The target is a DNA-packaging protein from Paenibacillus, possibly a single domain of it.

Target sequence: MPLEDEVLDLIKQRMGLQEPVLDGLIKSYMDEIRQRILNYTRQQVVPTGLKYTWMNMTLDLLKVREYNRPEVAALLGAEAVEVKIGDTSVKLGASPSFTADVIVTGYAADLRRYRRMGWQG

Starting minibinder: HKEEQIRLLKVALKQLLEMLIQQEHQVSFDFKFEIRNAKRNGEDSEEEVEELEQELKAFREGLKKPRKQVKALIEQVEKAEEELERHHHQ

The predicted pose of the binder on its target:
Amino acid sequence: MPLEDEVLDLIKQRMGLQEPVLDGLIKSYMDEIRQRILNYTRQQVVPTGLKYTWMNMTLDLLKVREYNRPEVAALLGAEAVEVKIGDTSVKLGASPSFTADVIVTGYAADLRRYRRMGWQG
Amino acid sequence: HKEEQIRLLKVALKQLLEMLIQQEHQVSFDFKFEIRNAKRNGEDSEEEVEELEQELKAFREGLKKPRKQVKALIEQVEKAEEELERHHHQ
């Protein structure tokens, strides 16, 4: 089973999802995290030892980007009693890459163990 | 409802800050344990210890700015939350 499919399944498990309705959104965030993992580690694919790191980084990103969704609010431990539409997302989106960059920094110790150092071809 | 959205954003940011704090503690503990083990192996371990100490220092320094930025966002959200609470009582 491809690692990406495993990470998607793990994320859905943590969110209590069985249907594919959010698969596209989750995969989009997984790709955003994947690019940062690859940039940091200088690998061509995400090492299998980073499976749970990839999952956790993506879940953290979902929490800060999609907190208004009931499925994510449940992850935050909050009751999703009412769903409201607002414009507060503007504050967090001051820098498109900010939250993903913060998340990469927090997991840097995990990522550094898989970093390929030395020459670049 | 703006109040609920702000509360959820606050919770999400606090969880992000807690992740940064937990990572610093766990990684610092692991580095210190590795450094102690390297010192006990003796001999030509001084270079290994120095490298580990520099890596720990770099990791801790790297977390300072992100932690400040997330704390500042939390303070901003808390001010917005207080403003909405006052409007709710009018």

All structures and effects of sequence changes described here were inferred by computation, not measured.

## Trial 1: His1, Leu8 and Leu9

His1Leu/Leu8Tyr/Leu9Tyr altered the binder's N-terminus and first helix. His1 had grazed target Lys84 and Ile85, Leu8 had met target Tyr67, Ala73 and Leu76, and Leu9 target Tyr67 and Leu92. Swapped into the starting design, these changes impaired predicted binding. Leu1 reached target Leu92, both tyrosines kept the old partners, and Tyr8 hydrogen-bonded to the target's Ala80 backbone. However, the binder shifted, separating its Ala12 from target Leu76 and its Leu16 from target Val64, perhaps because of the added bulk.

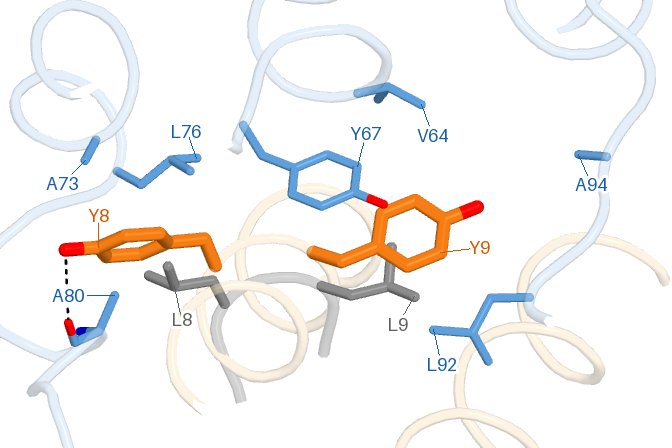
Leu8Tyr/Leu9Tyr near target Tyr67, Leu76 and Leu92, with old side chains gray, new ones orange and target residues blue. Dashes in these pictures mark polar contacts in a single prediction; the discussion ignores those that don't recur across predictions.

## Trial 2: Gln5 and Gln76

Gln5Arg/Gln76Arg added positive charge to both binder helices. Gln5 had rested against target Asn68 and Ile85, while Gln76 had no lasting partner. With both arginines, predicted recognition of the target deteriorated. The binder could not be placed reliably, leaving the cause unclear.

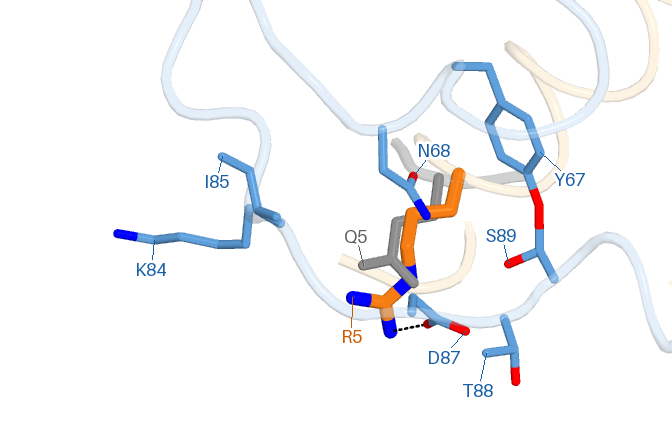
Gln5Arg near target Tyr67, Asn68 and Ile85.

## Trial 3: Gln5

Gln5Leu put a hydrocarbon side chain where the binder's amide had met target Asn68 and Ile85. It likely favored complex formation, and the variant became the incumbent. Leu5 kept target Asn68 and traded Ile85 for Val83 and Thr88. Leucine probably nestled against these residues without the cost of stripping water from an amide.

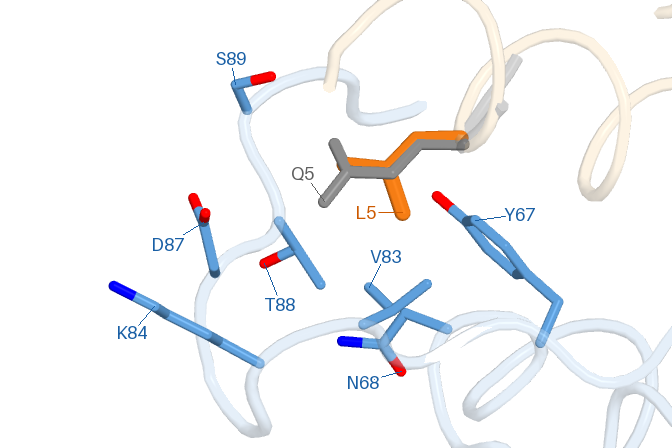
Gln5Leu near target Asn68, Val83 and Thr88.

## Trial 4: Leu20 and Gln69

Leu20His/Gln69Trp replaced the binder residues touching target Val102 and Phe98, respectively. Predicted binding, given this pair, dropped sharply. No dependable arrangement emerged. A polar histidine might suit valine poorly, or tryptophan might lack room, but this trial could not separate the two.

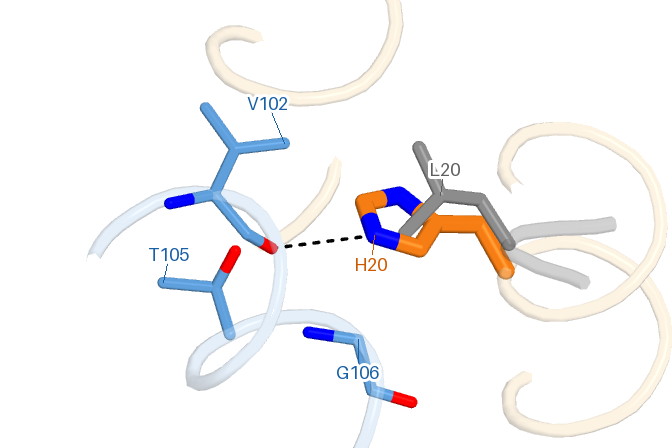
Leu20His near target Val102, Thr105 and Gly106.

## Trial 5: Lys2, Ile6 and Leu9

Lys2Ile/Ile6Val/Leu9Ile introduced β-branched residues early in the first helix. Lys2 had no regular partner, Ile6 had touched target Val90, and Leu9 target Tyr67, Val90 and Leu92. In the incumbent, these changes severely impaired modelled binding. Ile2 only brushed target Thr88, Val6 nearly lost Val90, and Ile9 exchanged Val90 for Val64. Looser contact with that valine may have contributed, as may the modest helix propensity of β-branched residues.

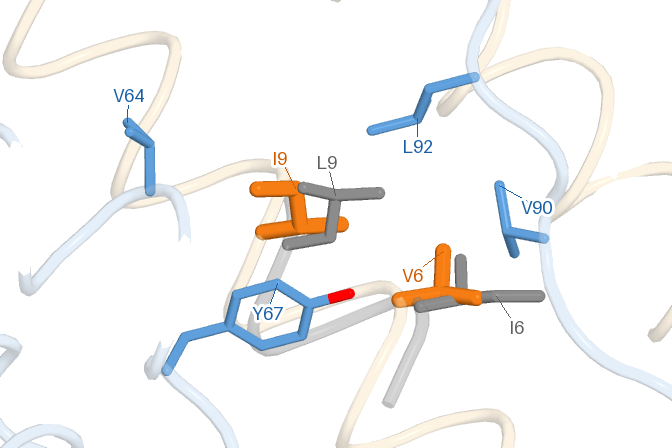
Ile6Val/Leu9Ile near target Val64, Tyr67, Val90 and Leu92.

## Trial 6: Glu4 and Ile21

Glu4Ala/Ile21Lys changed one binder residue lying against target Val81 and another with no consistent target contact. Predicted recognition improved, and both changes entered the incumbent. Ala4 still met Val81, and Lys21 stayed clear of the target. The contacts did not explain the gain, though removing charge beside a valine or making an exposed position polar could have helped.

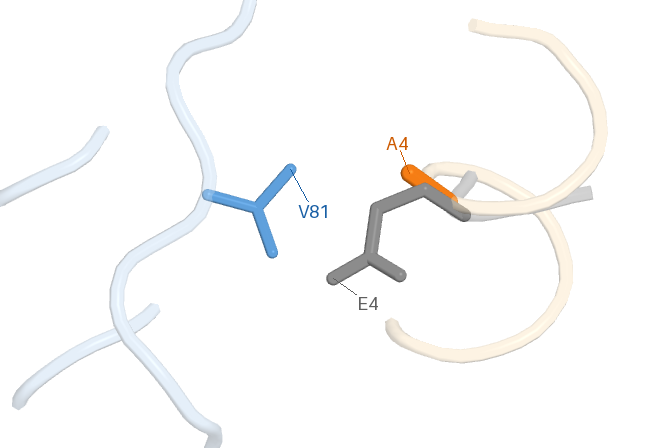
Glu4Ala beside target Val81.

## Trial 7: Pro66

Pro66Leu removed a proline in the binder's second helix that had sat against target Val102 and Thr105. It likely disfavored complex formation, and strongly. Leu66 kept both partners and added target Phe98, while binder Gln15 lost touch with target Leu76. Although proline usually disrupts helices, its compact ring or the bend it imposes may have suited this surface.

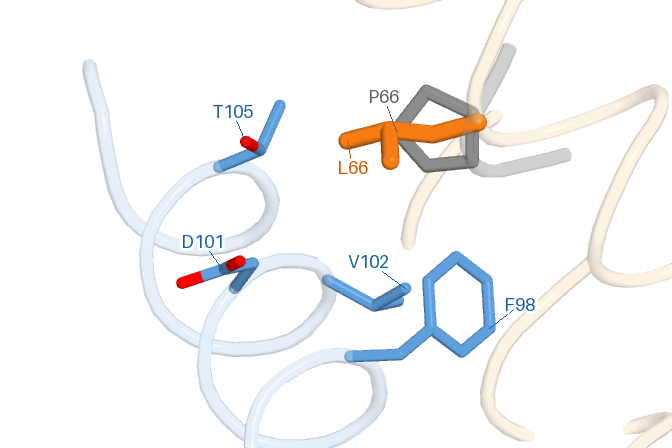
Pro66Leu near target Phe98, Val102 and Thr105.

## Trial 8: Ala12

Ala12Leu enlarged a first-helix residue facing target Val64 and Leu76. Computed binding fell steeply. Leu12 met target Lys63 and Val64 but lost Leu76, and the binder moved, pulling its Leu8 off target Tyr67 and Ala73. Alanine's small methyl group had probably allowed a close approach that leucine blocked.

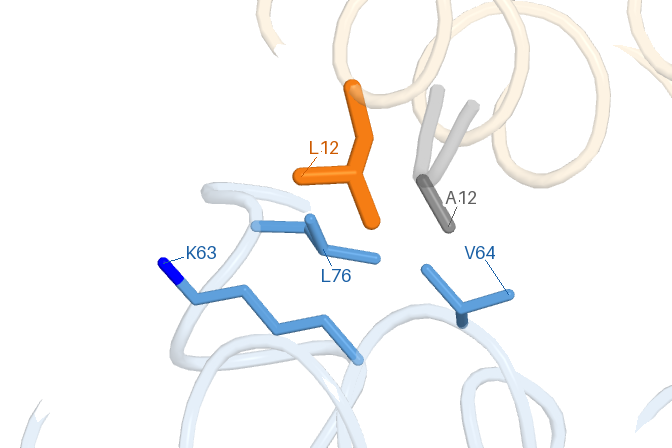
Ala12Leu near target Lys63, Val64 and Leu76.

## Trial 9: Leu63

Leu63Lys placed a charge in the second helix, where leucine had leaned on target Thr105. The change greatly impaired predicted binding. The complex no longer had a trustworthy geometry. Leucine may have supplied a snug nonpolar contact with the threonine that flexible, charged lysine could not.

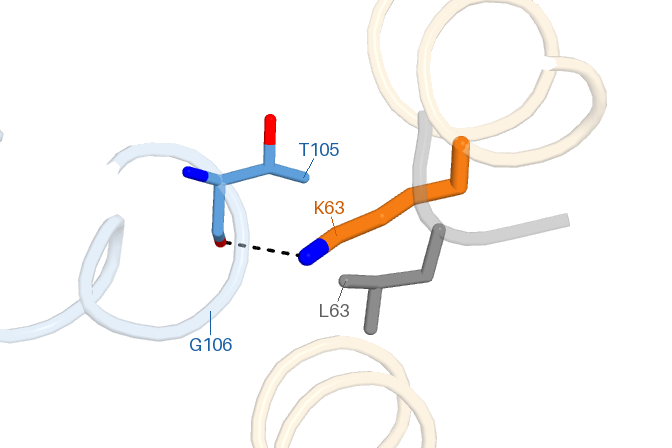
Leu63Lys near target Thr105 and Gly106.

## Trial 10: Leu8 and Gln15

Leu8Phe/Gln15Met altered the first helix. Leu8 had touched target Tyr67 and Ala73, while Gln15 had lain against target Leu76, hydrogen-bonding to its backbone and to target Lys63. Modelled recognition deteriorated badly, and the binder's placement became uncertain. Methionine could not replace those hydrogen bonds, and an aromatic residue at position 8 had also featured in trial 1's loss. Neither change was isolated.

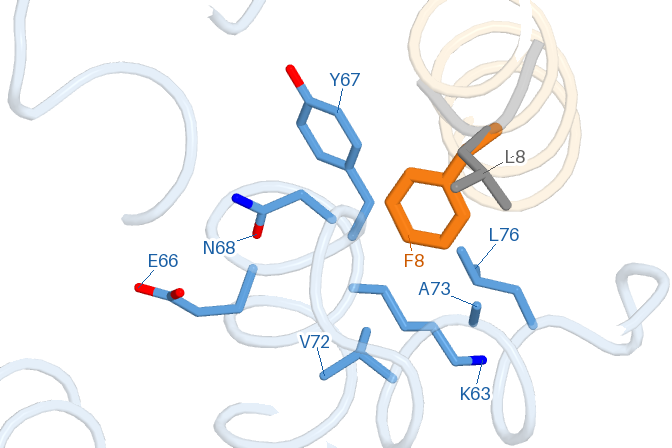
Leu8Phe near target Tyr67, Ala73 and Leu76, with the variant overlaid on the earlier design's pose.

## Trial 11: Gln69

Gln69Trp, this time alone, replaced the binder glutamine beside target Phe98. Complex formation was predicted to be strongly disfavored. No reliable model resulted, and the indole may have been too bulky to stack there. This change could account for trial 4's loss, leaving the effect of Leu20His unknown.

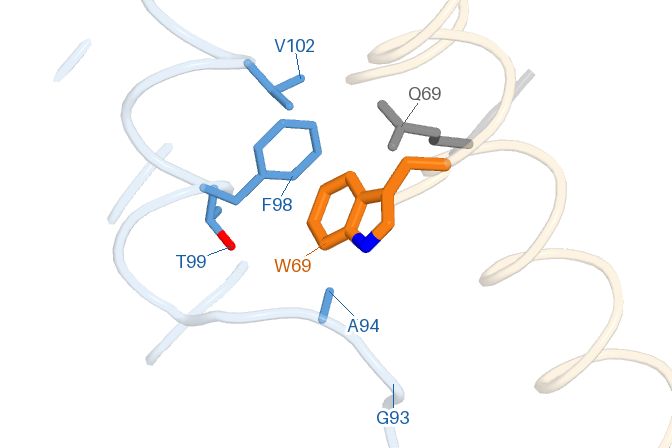
Gln69Trp near target Phe98, Thr99 and Val102.

## Trial 12: Leu63

Leu63Tyr offered target Thr105 an aromatic ring in place of the binder's leucine. Expected binding dropped heavily, with no well-defined complex. Since lysine had also fared badly, the position probably needed a nonpolar side chain of about leucine's size.

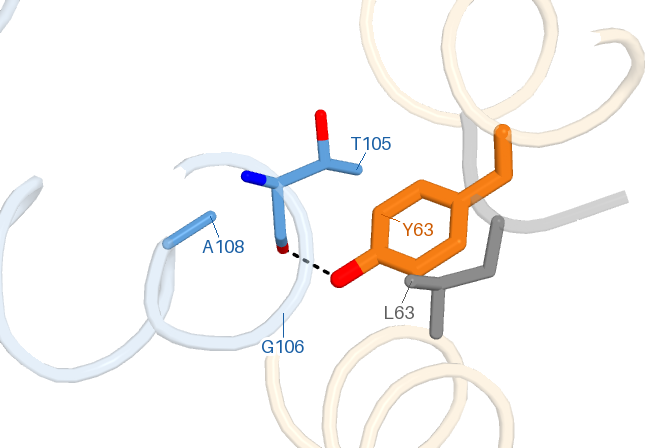
Leu63Tyr near target Thr105, Gly106 and Ala108.

## Trial 13: Met19

Met19Arg changed the first-helix residue lying across target Gly106 and Tyr107. It boosted predicted binding and was carried forward. Arg19 kept both partners, while binder Leu5 gained target Tyr67 and binder Leu8 gained target Leu76. Arginine's long stem probably stood in for methionine while adding a hydrogen-bonding tip. Binder Gln15 lost its hold on target Leu76, so that contact appeared dispensable.

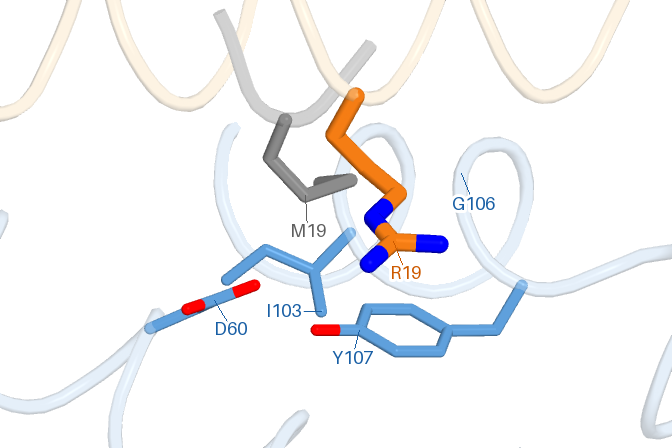
Met19Arg near target Asp60, Gly106 and Tyr107.

## Trial 14: His1 and Asn37

His1Ser/Asn37Glu removed a histidine that had hydrogen-bonded to target Lys84 and an asparagine away from the interface. Recognition was predicted to improve, and this variant became the incumbent. Neither new residue engaged the target consistently, so contacts offered no explanation.

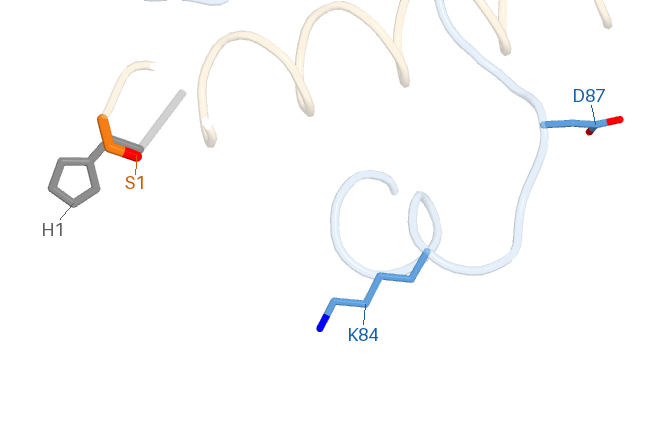
His1Ser near target Lys84 and Asp87.

## Trial 15: Leu9

Leu9Arg put a charged residue where the binder's leucine had met target Tyr67 and Leu92. It likely left complex formation about unchanged, and the incumbent stayed. The binder shifted, but Arg9 kept both partners, suggesting that its aliphatic stem could substitute for leucine.

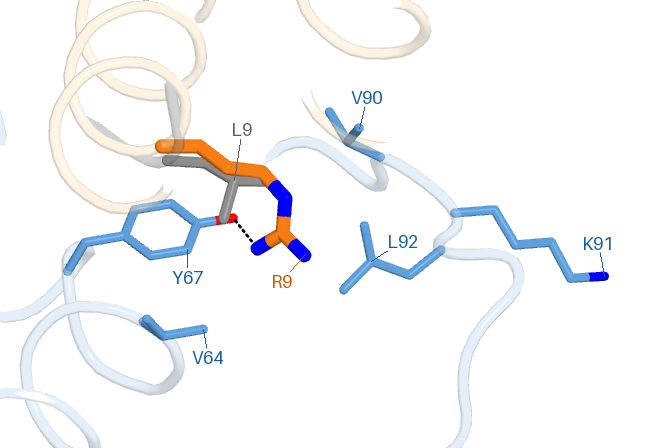
Leu9Arg near target Tyr67, Val90 and Leu92.

## Trial 16: Leu9, Gln23 and Phe31

Leu9Arg/Gln23Ala/Phe31Ile spanned much of the first helix. Leu9 had touched target Tyr67 and Leu92, and Phe31 target Arg112. Gln23 had covered target Gly106 through Ala109, hydrogen-bonding to the backbone. Predicted binding rose, and all three changes were kept.

Arg9 and Ile31 retained the old partners, and Ala23 touched only target Gly106. The binder shifted, bringing its Leu5 against target Asp87. Because Leu9Arg alone had been neutral, the gain probably required one or both of the smaller side chains, which may have let the helix settle closer.

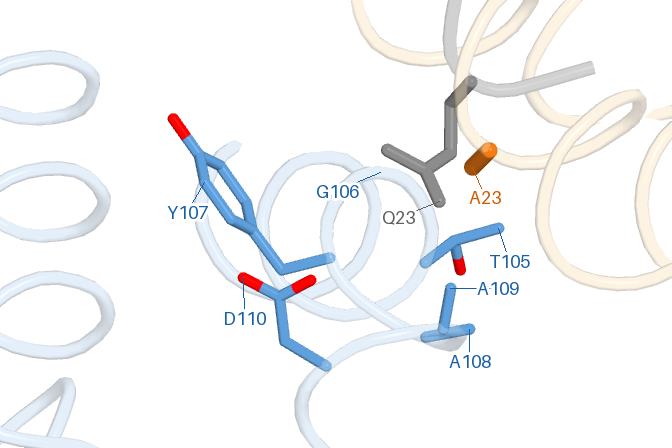
Gln23Ala near target Gly106, Tyr107, Ala108 and Ala109.

## The resulting design

Trial 16 gave the best design overall, with a confidently modelled interface and far better predicted binding than the start. It carried His1Ser/Glu4Ala/Gln5Leu/Leu9Arg/Met19Arg/Ile21Lys/Gln23Ala/Phe31Ile/Asn37Glu.

Final sequence: SKEALIRLRKVALKQLLERLKQAEHQVSFDIKFEIREAKRNGEDSEEEVEELEQELKAFREGLKKPRKQVKALIEQVEKAEEELERHHHQ

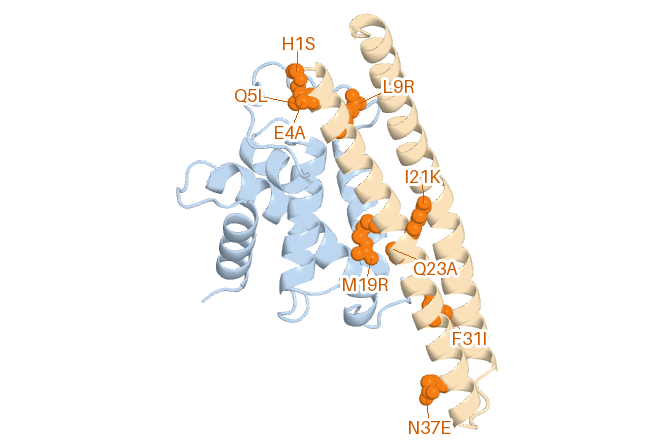
The final complex, with the target pale blue, the binder pale orange and side chains differing from the start as orange spheres.

## What the predictions favor

The predictions favored a long first helix with modest nonpolar side chains near its start: Leu5 by target Tyr67 and Asn68, Leu8 and Val11 against target Leu76, and a small Ala12 facing target Val64. Position 9 accepted leucine or arginine. Binder Gln15 hydrogen-bonded to target Lys63, and Leu16 and Leu20 covered target Val102.

Around target Gly106, arginine was preferred to methionine at binder position 19, and alanine sufficed at 23. Farther along, binder Asp30 formed a salt bridge with target Arg113, and binder Glu34 and Glu55 with target Arg112, though these acids were never varied. In the second helix, Leu63, Pro66 and Gln69, facing the target's Phe98 to Thr105 stretch, each outperformed every replacement tried.

The predictions argued against leucine at binder positions 12 and 66, lysine or tyrosine at 63, and tryptophan at 69. Aromatics at 8 and the loss of Gln15 were suspect, but were tested only in combination. Overall, close fit appeared to matter more than added bulk or extra contacts.